# Antibody Fv variants against a bacterial DRTGG domain-containing protein

An aspartate near the C-terminus of the target, a bacterial DRTGG domain-containing protein, placed a negative charge beside the light chain (LC) of the starting antibody Fv. The heavy chain (HC) lay across helices from both ends of the target sequence. Binding was never measured, and all structures and effects described here came from structure prediction.

Target sequence: MKLSEIIDLTNAKVVAGDAEKDRELLRAFSSDLMSDVLTLDTEHILLITGLTNLQIVRTAEMADIEVVLLARNKTATPEMIELANETGLVLLETPFSIYRASGLLFQNGLDPVY

Starting Fv: VH: QVQLQQSDAELVKPGASVKISCKASGYDINYILMHWVKQKPEQGLEWIGYIIINSGNTKYNEKFKGKATLTADKSSSTAYMQLNSLTSEDSAVYFCKMGLFGYWGQGTTLTVSS VL: DIVMTQSQKFMSTSLGNRVSVTCKASQNAGDKLAWFQQKPGQSPKTLIYSASNRASGVPDRFTGSGSGTDFTLTINNVQSEDLAEYFCQQTFDYPRTFGGGTKLEIK

The predicted pose of the binder on its target:
Amino acid sequence: MKLSEIIDLTNAKVVAGDAEKDRELLRAFSSDLMSDVLTLDTEHILLITGLTNLQIVRTAEMADIEVVLLARNKTATPEMIELANETGLVLLETPFSIYRASGLLFQNGLDPVY
Amino acid sequence: QVQLQQSDAELVKPGASVKISCKASGYDINYILMHWVKQKPEQGLEWIGYIIINSGNTKYNEKFKGKATLTADKSSSTAYMQLNSLTSEDSAVYFCKMGLFGYWGQGTTLTVSS
Amino acid sequence: DIVMTQSQKFMSTSLGNRVSVTCKASQNAGDKLAWFQQKPGQSPKTLIYSASNRASGVPDRFTGSGSGTDFTLTINNVQSEDLAEYFCQQTFDYPRTFGGGTKLEIK
Repeated sequence: MKLSEIIDLTNAKVVAGDAEKDRELLRAFSSDLMSDVLTLDTEHILLITGLTNLQIVRTAEMADIEVVLLARNKTATPEMIELANETGLVLLETPFSIYRASGLLFQNGLDPVY
Repeated sequence: QVQLQQSDAELVKPGASVKISCKASGYDINYILMHWVKQKPEQGLEWIGYIIINSGNTKYNEKFKGKATLTADKSSSTAYMQLNSLTSEDSAVYFCKMGLFGYWGQGTTLTVSS
Repeated sequence: DIVMTQSQKFMSTSLGNRVSVTCKASQNAGDKLAWFQQKPGQSPKTLIYSASNRASGVPDRFTGSGSGTDFTLTINNVQSEDLAEYFCQQTFDYPRTFGGGTKLEIK
């Protein structure tokens, strides 16, 4: 699924990173537990989370995750945005719940990791 | 349950235009990739493009740019495909389709005859 | 464009047999491969998505396998209602492209 399609389907806003490069995401993972994210070994993962802290950005860097979608109308902090831009992370915000965003993306063909 | 209901069969003259509708019903139906597919006997299936009903954003197969125009009305959850400058080569069954799981409309038969 | 090739246009078998329908991509399609069944006069029906996942309501005698460029739909214990045409579609890249189809006949 193209990044532009993900943004459209989740009514998302880009708050950090280069979204003009319409990259491909192959799978999605929805979790607020960052220790589970670090166990993922699949490339081109969209991370969907309701957390808004620097650990999300650091975890994404460690797991080679290129795109994070912040759910539940959460807003990235200025510190998150600055670090995301430094690490090359695309950071998105959606008004949708984790469940709604995940369901819409899965229904439209973005597979889960497991 | 998602259901896709297409407009009735059309018999038209060469050079005319036609507008085929696909009404979607179900949960979150405005946030889907509504695909359009052409089926000719002996020539198989061709992907025409998609529209996202909520945004009106489209993607086209290059073969159908200028032939097909995809539009939507999100208040009625209806996607439309207009086919212009009709020739006998446009005689086919046209399907709307959504999702990975294969929700297909019933098909709309277009016959272009002089 | 990724060209999808189904090398056998027609296949014939008997009830209870196993058949394999093949689909080859001209370039890597990962696991983004769907299989459809189309009975005469009907809309296509999704059998398999993402190369190996059965769609809801599809009997377990239908199995999908493969990745990259080589994909197979296997029908075990063929039933009379399996008389249909079978298409593959890649969903890896745009434009989405279909195989030419394989018509299954039951003796």

Numbering is sequential along each chain. Binder residues carry an HC or LC prefix, and unprefixed residues belong to the target. Each variant was built on and compared with the current lead, initially the starting Fv.

## CDR-H3 and the light-chain loops

In this binder, HC Phe101Ile was predicted to reduce binding. The isoleucine still packed on Phe106, but neighbouring HC Leu100 lost contact with Gly109. A flat ring may have supported this part of CDR-H3 better than a branched side chain.

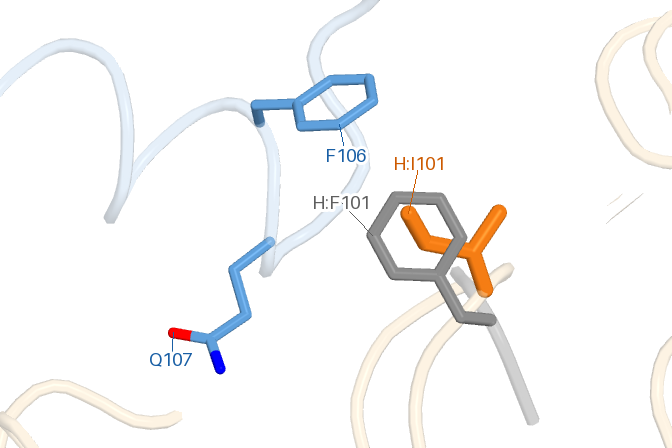
HC Phe101Ile near Phe106 and Gln107, with the old side chain gray, the new one orange and target residues blue. Here and below, any dashes link polar atoms that lie close in one sampled model; the text goes by what most predictions agree on, which may be fewer bonds.

The computed binding call for LC Asp31Tyr with LC Ser50Asp was essentially no change, and neither edit was kept. LC Tyr31 made no steady contact, giving up a salt bridge with Arg27 but removing a negative charge near Asp111. LC Asp50 put such a charge back, in place of the serine's hydrogen bond to Asp111. These effects may have offset one another.

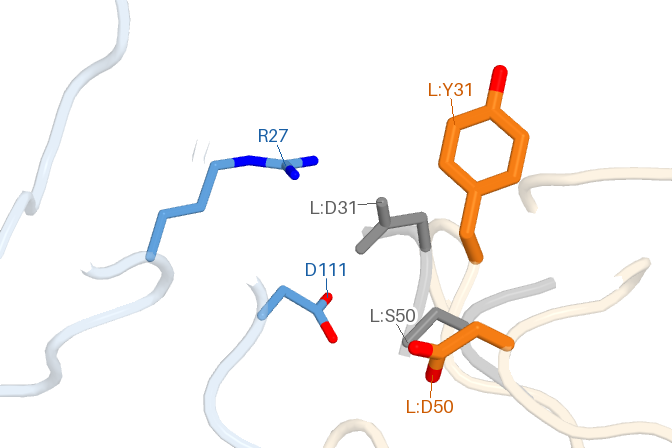
LC Asp31Tyr and LC Ser50Asp, shown with Arg27 and Asp111.

Following LC Lys32Glu and LC Phe92Gly, the target was predicted to be bound far worse than by the current lead. No reliable pose emerged. LC Lys32 had formed a salt bridge with Asp111 and a hydrogen bond to the Leu26 backbone, whereas LC Phe92 had only grazed Glu24. Charge reversal beside Asp111 was a plausible cause, although losing the ring could also have unsettled CDR-L3.

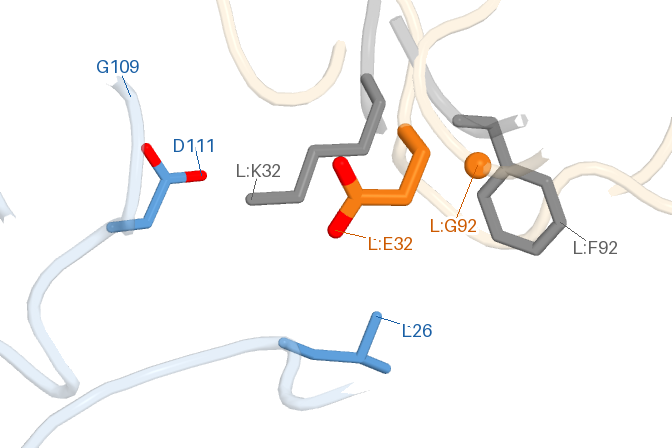
LC Lys32Glu and LC Phe92Gly, shown with Leu26, Gly109 and Asp111.

LC Tyr94Gly was predicted to weaken binding. The tyrosine had both packed against Glu5 and hydrogen-bonded to it, and glycine held no steady contact. This suggested that the CDR-L3 side chain helped secure the target's N-terminal helix.

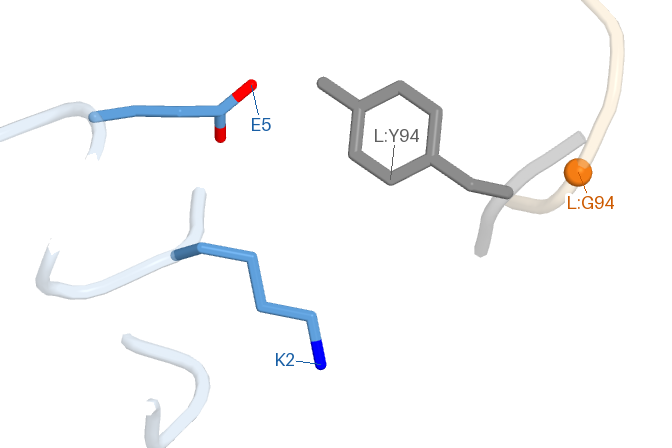
LC Tyr94Gly, shown with Lys2 and Glu5.

The computed call for HC Leu100Ile was a gain, and this variant became the current lead. Like leucine, isoleucine made a backbone-to-backbone hydrogen bond with Gln107 and packed on Gly109. Elsewhere, HC Tyr31 lost its packing on Leu9 and HC Met98 its packing on Gln107, so the contacts did not explain the gain.

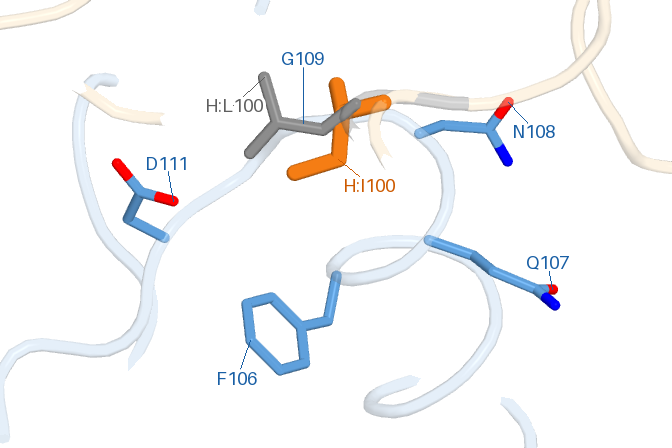
HC Leu100Ile beside Phe106, Gln107, Asn108, Gly109 and Asp111.

## The face of the N-terminal helix

After HC Leu33Tyr, modelled binding was weaker than for the current lead. The tyrosine retained leucine's packing on Leu9 and Asn108 and its backbone hydrogen bond to Asn108, and added a hydrogen bond to Glu5. However, HC Tyr50 stopped packing on Glu5, and LC Tyr94 lost its hold on that residue. In this setting, the new ring appeared to compete with established partners of the glutamate.

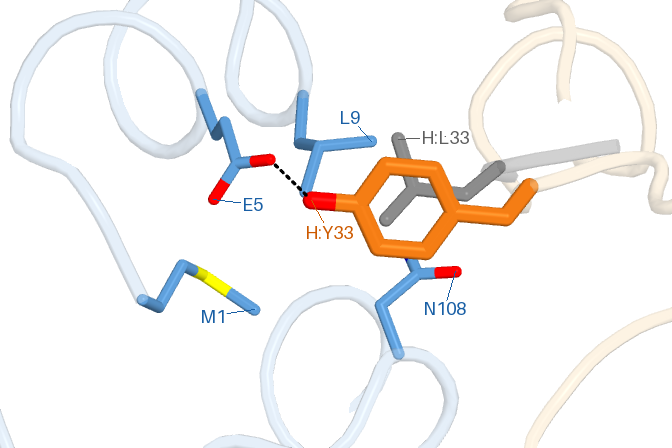
HC Leu33Tyr, shown with Met1, Glu5, Leu9 and Asn108.

In this binder, HC Leu33His was predicted to reduce binding sharply. The complex could not be placed with confidence. A compact, polar imidazole was probably a poor substitute for leucine against the hydrophobic Leu9.

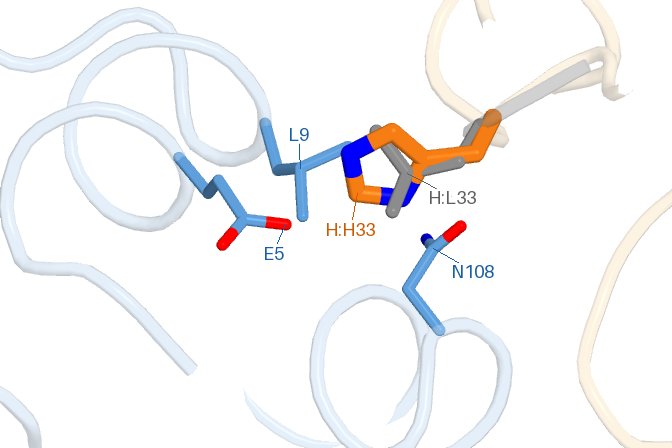
HC Leu33His, shown with Glu5, Leu9 and Asn108.

The computed call for HC Tyr50His with HC Phe101Tyr was a large loss. The shorter histidine scarcely reached Glu5, where tyrosine had packed and hydrogen-bonded. HC Tyr101 packed on Gly109 instead of Phe106 and Gln107, and HC Ile100 lost its backbone hydrogen bond to Gln107. Both regions were disturbed, so neither edit could be singled out.

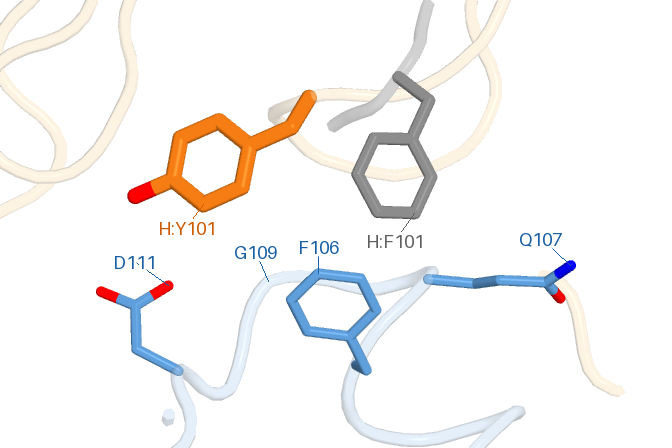
HC Phe101Tyr, shown with Phe106, Gln107, Gly109 and Asp111.

Following HC Ser55His and LC Phe92Lys, predicted binding fell far below that of the current lead. There was no dependable pose to inspect. The serine had hydrogen-bonded to Asp8, and a ring may have been too bulky there. LC Phe92 had little contact with the target, but a structural role could not be excluded.

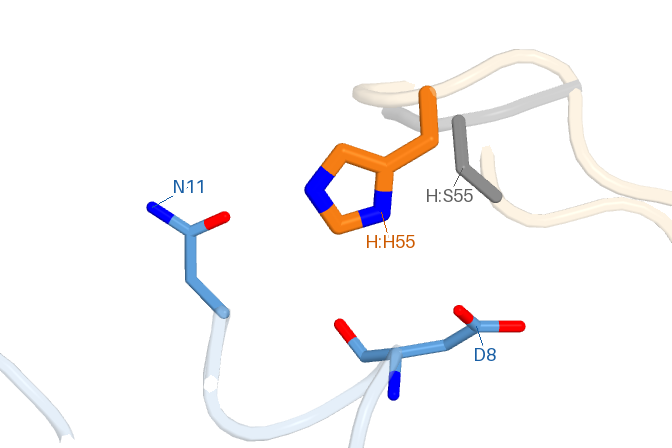
HC Ser55His, shown with Asp8 and Asn11.

Together, HC Leu33Ala and HC Asn57Leu were predicted to weaken binding greatly. The pose was again uncertain. Alanine removed most of the side chain that had covered Leu9, and leucine could not reproduce the asparagine's hydrogen bond to Asp8. Either change could have loosened the grip on this helix.

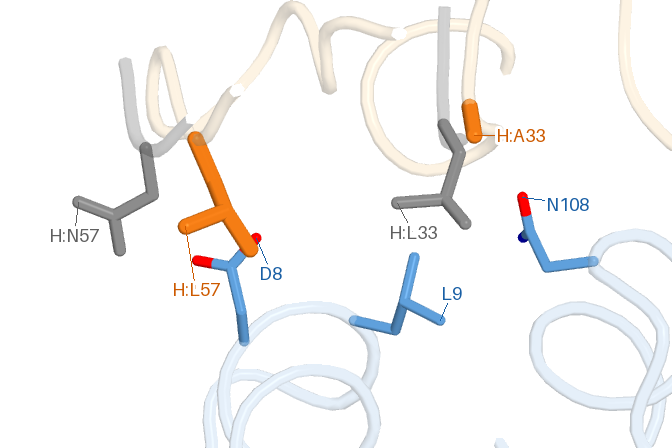
HC Leu33Ala and HC Asn57Leu, shown with Asp8, Leu9 and Asn108.

## The Asp111 loop and the Leu104 patch

The computed call for LC Ser50Leu was a loss. Packing against Asp111 replaced the hydrogen bond to it. Because the earlier LC Asp50 variant had also lacked that bond without a net penalty, nonpolar bulk beside the carboxylate may have been part of the cost.

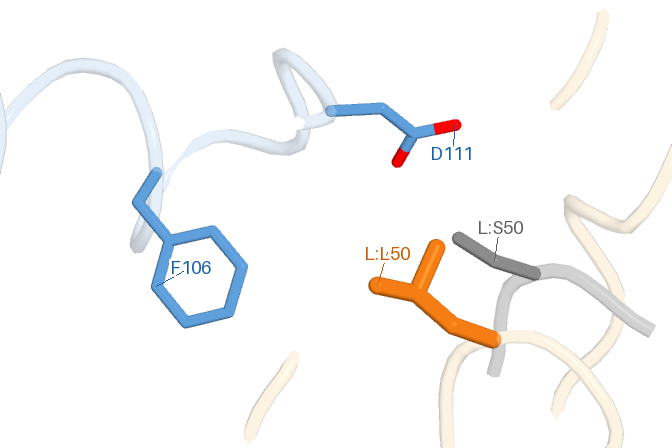
LC Ser50Leu, shown with Phe106 and Asp111.

After HC Tyr31Phe and LC Asp31Thr, the target was predicted to be bound better than by the current lead, and both edits were carried forward. HC Phe31 kept the packing on Phe96 and Leu104 and restored both contact with Leu9 and a backbone hydrogen bond to Asn108. LC Thr31 gave up the Arg27 salt bridge and only brushed Asp111. A less polar ring on a hydrophobic patch and relief of charge repulsion were both plausible benefits, but they were not tested separately.

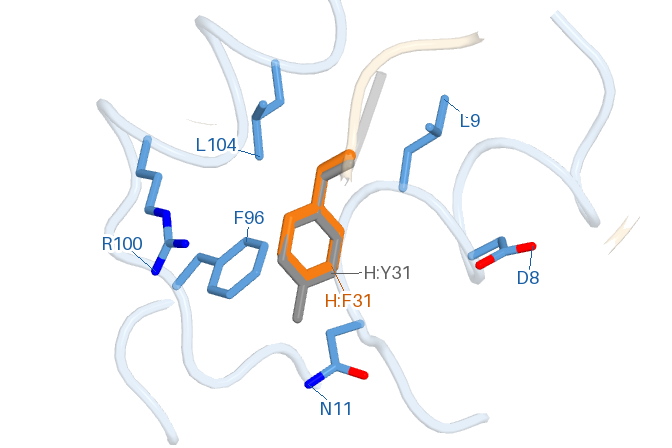
HC Tyr31Phe among Asp8, Leu9, Asn11, Phe96, Arg100 and Leu104.

In this binder, HC Asp28Phe with LC Lys32Ser was predicted to reduce binding severely. No convincing complex was obtained. HC Asp28 had paired with Arg100 and packed on Leu104, while LC Lys32 had paired with Asp111 and by then hydrogen-bonded to the Gly109 backbone. Neutral replacements could sustain neither salt bridge, which probably contributed.

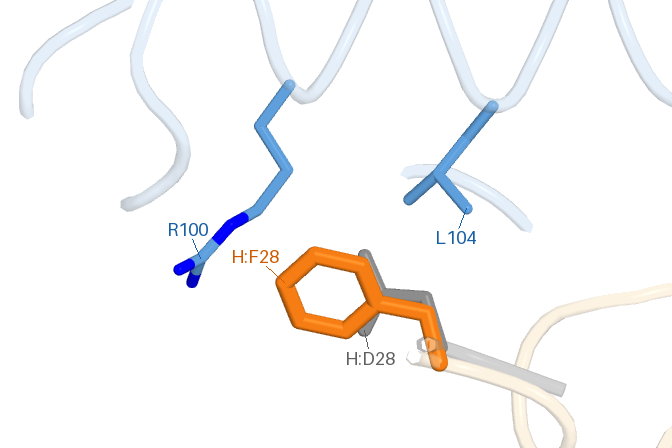
HC Asp28Phe, shown with Arg100 and Leu104.

The computed call for LC Lys32Ser with LC Ser50His was a large loss. Both new residues hydrogen-bonded to Asp111, and the histidine also packed on Phe106 and Asp111. The lysine's salt bridge and its bond to Gly109 were gone, however. Hydrogen bonds seemingly did not replace the positive charge, although the histidine's bulk may also have mattered.

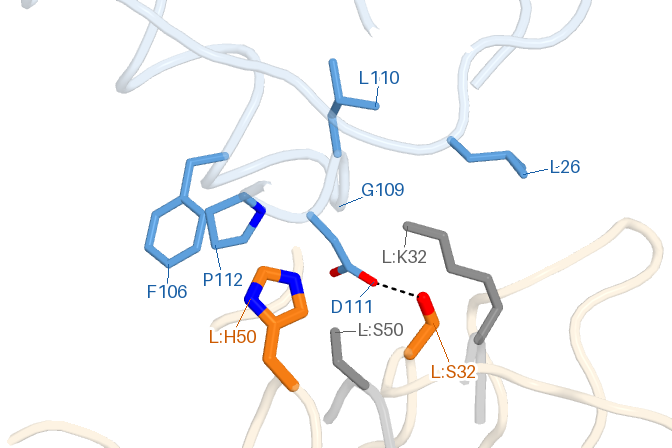
LC Lys32Ser and LC Ser50His, shown with Leu26, Phe106, Gly109 and Asp111.

## CDR-H1 and its neighbours at Glu5 and Asp8

Following HC Leu33Tyr and HC Ile52Leu, predicted binding exceeded that of the current lead, and the pair was retained. This time HC Tyr33 hydrogen-bonded to Asp8 and packed on Glu5 without displacing HC Tyr50 or LC Tyr94. It preserved the Leu9 packing and the backbone bond to Asn108. HC Leu52 packed on Asp8 and Leu9 as isoleucine had, while HC Asn54 gained a hydrogen bond to Asn11 and HC Phe31 lost contact with Leu9. The altered branching at HC position 52 may have made room for the tyrosine, but the lead had also changed since HC Leu33Tyr was tried alone.

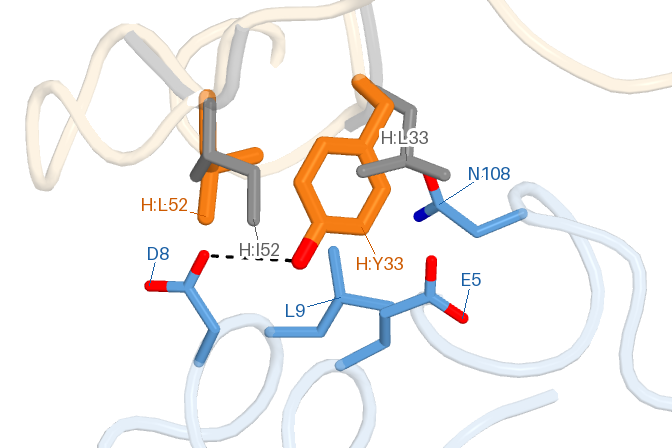
HC Leu33Tyr and HC Ile52Leu, shown with Glu5, Asp8, Leu9 and Asn108.

HC Ile32Leu with HC Tyr33Pro was predicted to impair binding markedly. The binder had no well-defined pose. HC Ile32 had made only marginal contact with Gln107 and Asn108. Proline removed the tyrosine's ring and hydroxyl and, lacking an amide hydrogen, may also have disrupted the backbone bond to Asn108.

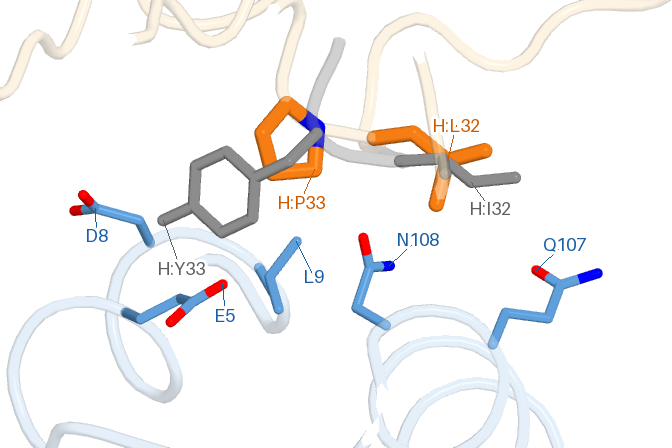
HC Ile32Leu and HC Tyr33Pro, shown with Glu5, Asp8, Leu9, Gln107 and Asn108.

The computed call for HC Ser55Tyr with LC Tyr94Val was a large loss. The placement of the Fv was unresolved. A ring again replaced the small serine at Asp8, and valine could not supply the tyrosine's hydrogen bond to Glu5. Either could have been responsible.

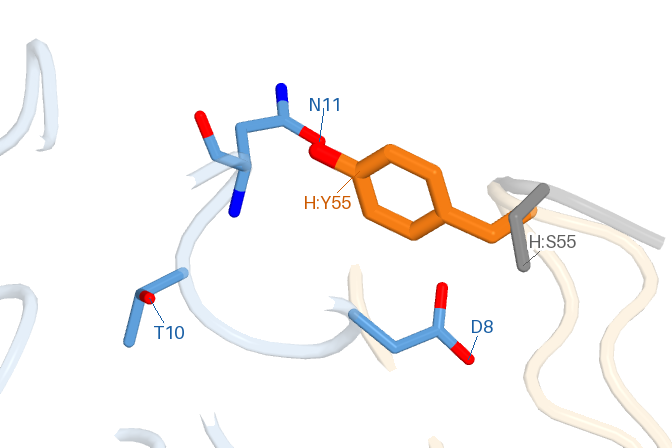
HC Ser55Tyr laid onto the earlier design's pose, with Asp8, Thr10 and Asn11.

After HC Tyr33Asn and LC Tyr94Asn, modelled binding was far weaker than for the current lead. No trustworthy pose was found. Asparagine can donate hydrogen bonds, but it probably lacked the reach and packing surface that the tyrosines had offered to Glu5, Asp8 and Leu9.

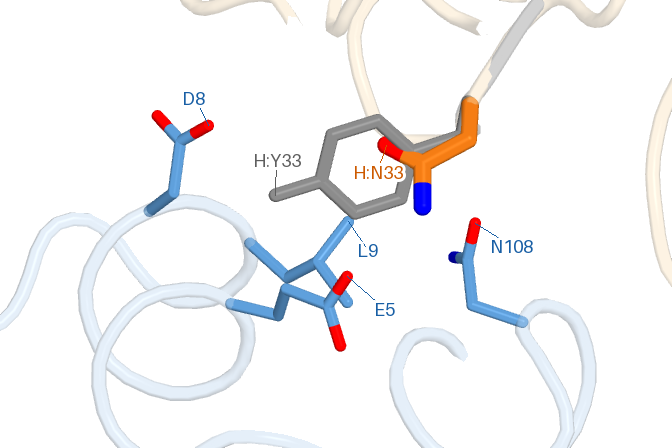
HC Tyr33Asn laid onto the earlier design's pose, with Glu5, Asp8, Leu9 and Asn108.

## The interface as a whole

The best design overall carried HC Tyr31Phe, HC Leu33Tyr, HC Ile52Leu, HC Leu100Ile and LC Asp31Thr. It was predicted to bind far better than the starting Fv, with a confidently modelled interface.

Final Fv: VH: QVQLQQSDAELVKPGASVKISCKASGYDINFIYMHWVKQKPEQGLEWIGYILINSGNTKYNEKFKGKATLTADKSSSTAYMQLNSLTSEDSAVYFCKMGIFGYWGQGTTLTVSS VL: DIVMTQSQKFMSTSLGNRVSVTCKASQNAGTKLAWFQQKPGQSPKTLIYSASNRASGVPDRFTGSGSGTDFTLTINNVQSEDLAEYFCQQTFDYPRTFGGGTKLEIK

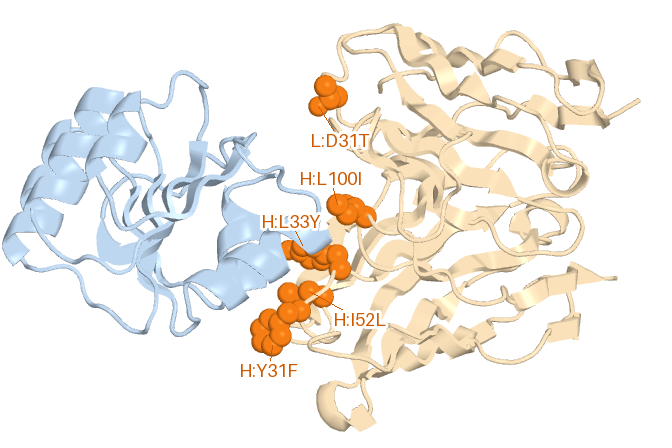
The whole final complex, with the target pale blue, the binder pale orange and side chains that differ from the start as orange spheres.

On the N-terminal helix, the predictions favored hydrogen-bond donors supported by packing: HC Tyr50 and LC Tyr94 at Glu5, and HC Ser55 and HC Asn57 at Asp8. Leu9 was best covered by a substantial side chain at HC position 33, with tyrosine favored only in the later design containing HC Leu52. Further along the target, they favored nonpolar residues, with HC Phe31 on Phe96 and Leu104, HC Phe101 on Phe106, and HC Ile100 against Gln107 and Gly109, together with backbone hydrogen bonds to Gln107 and Asn108. The favored designs kept complementary charges, HC Asp28 at Arg100 and LC Lys32 at Asp111, with the small, polar LC Ser50 alongside. The Arg27 salt bridge appeared dispensable.

The predictions disfavored histidine at HC position 33, isoleucine at HC position 101, leucine at LC position 50 and glycine at LC position 94. On the weaker evidence of paired edits, they also argued against removing LC Lys32 or LC Phe92, placing a ring at HC position 55, and using alanine, proline or asparagine at HC position 33.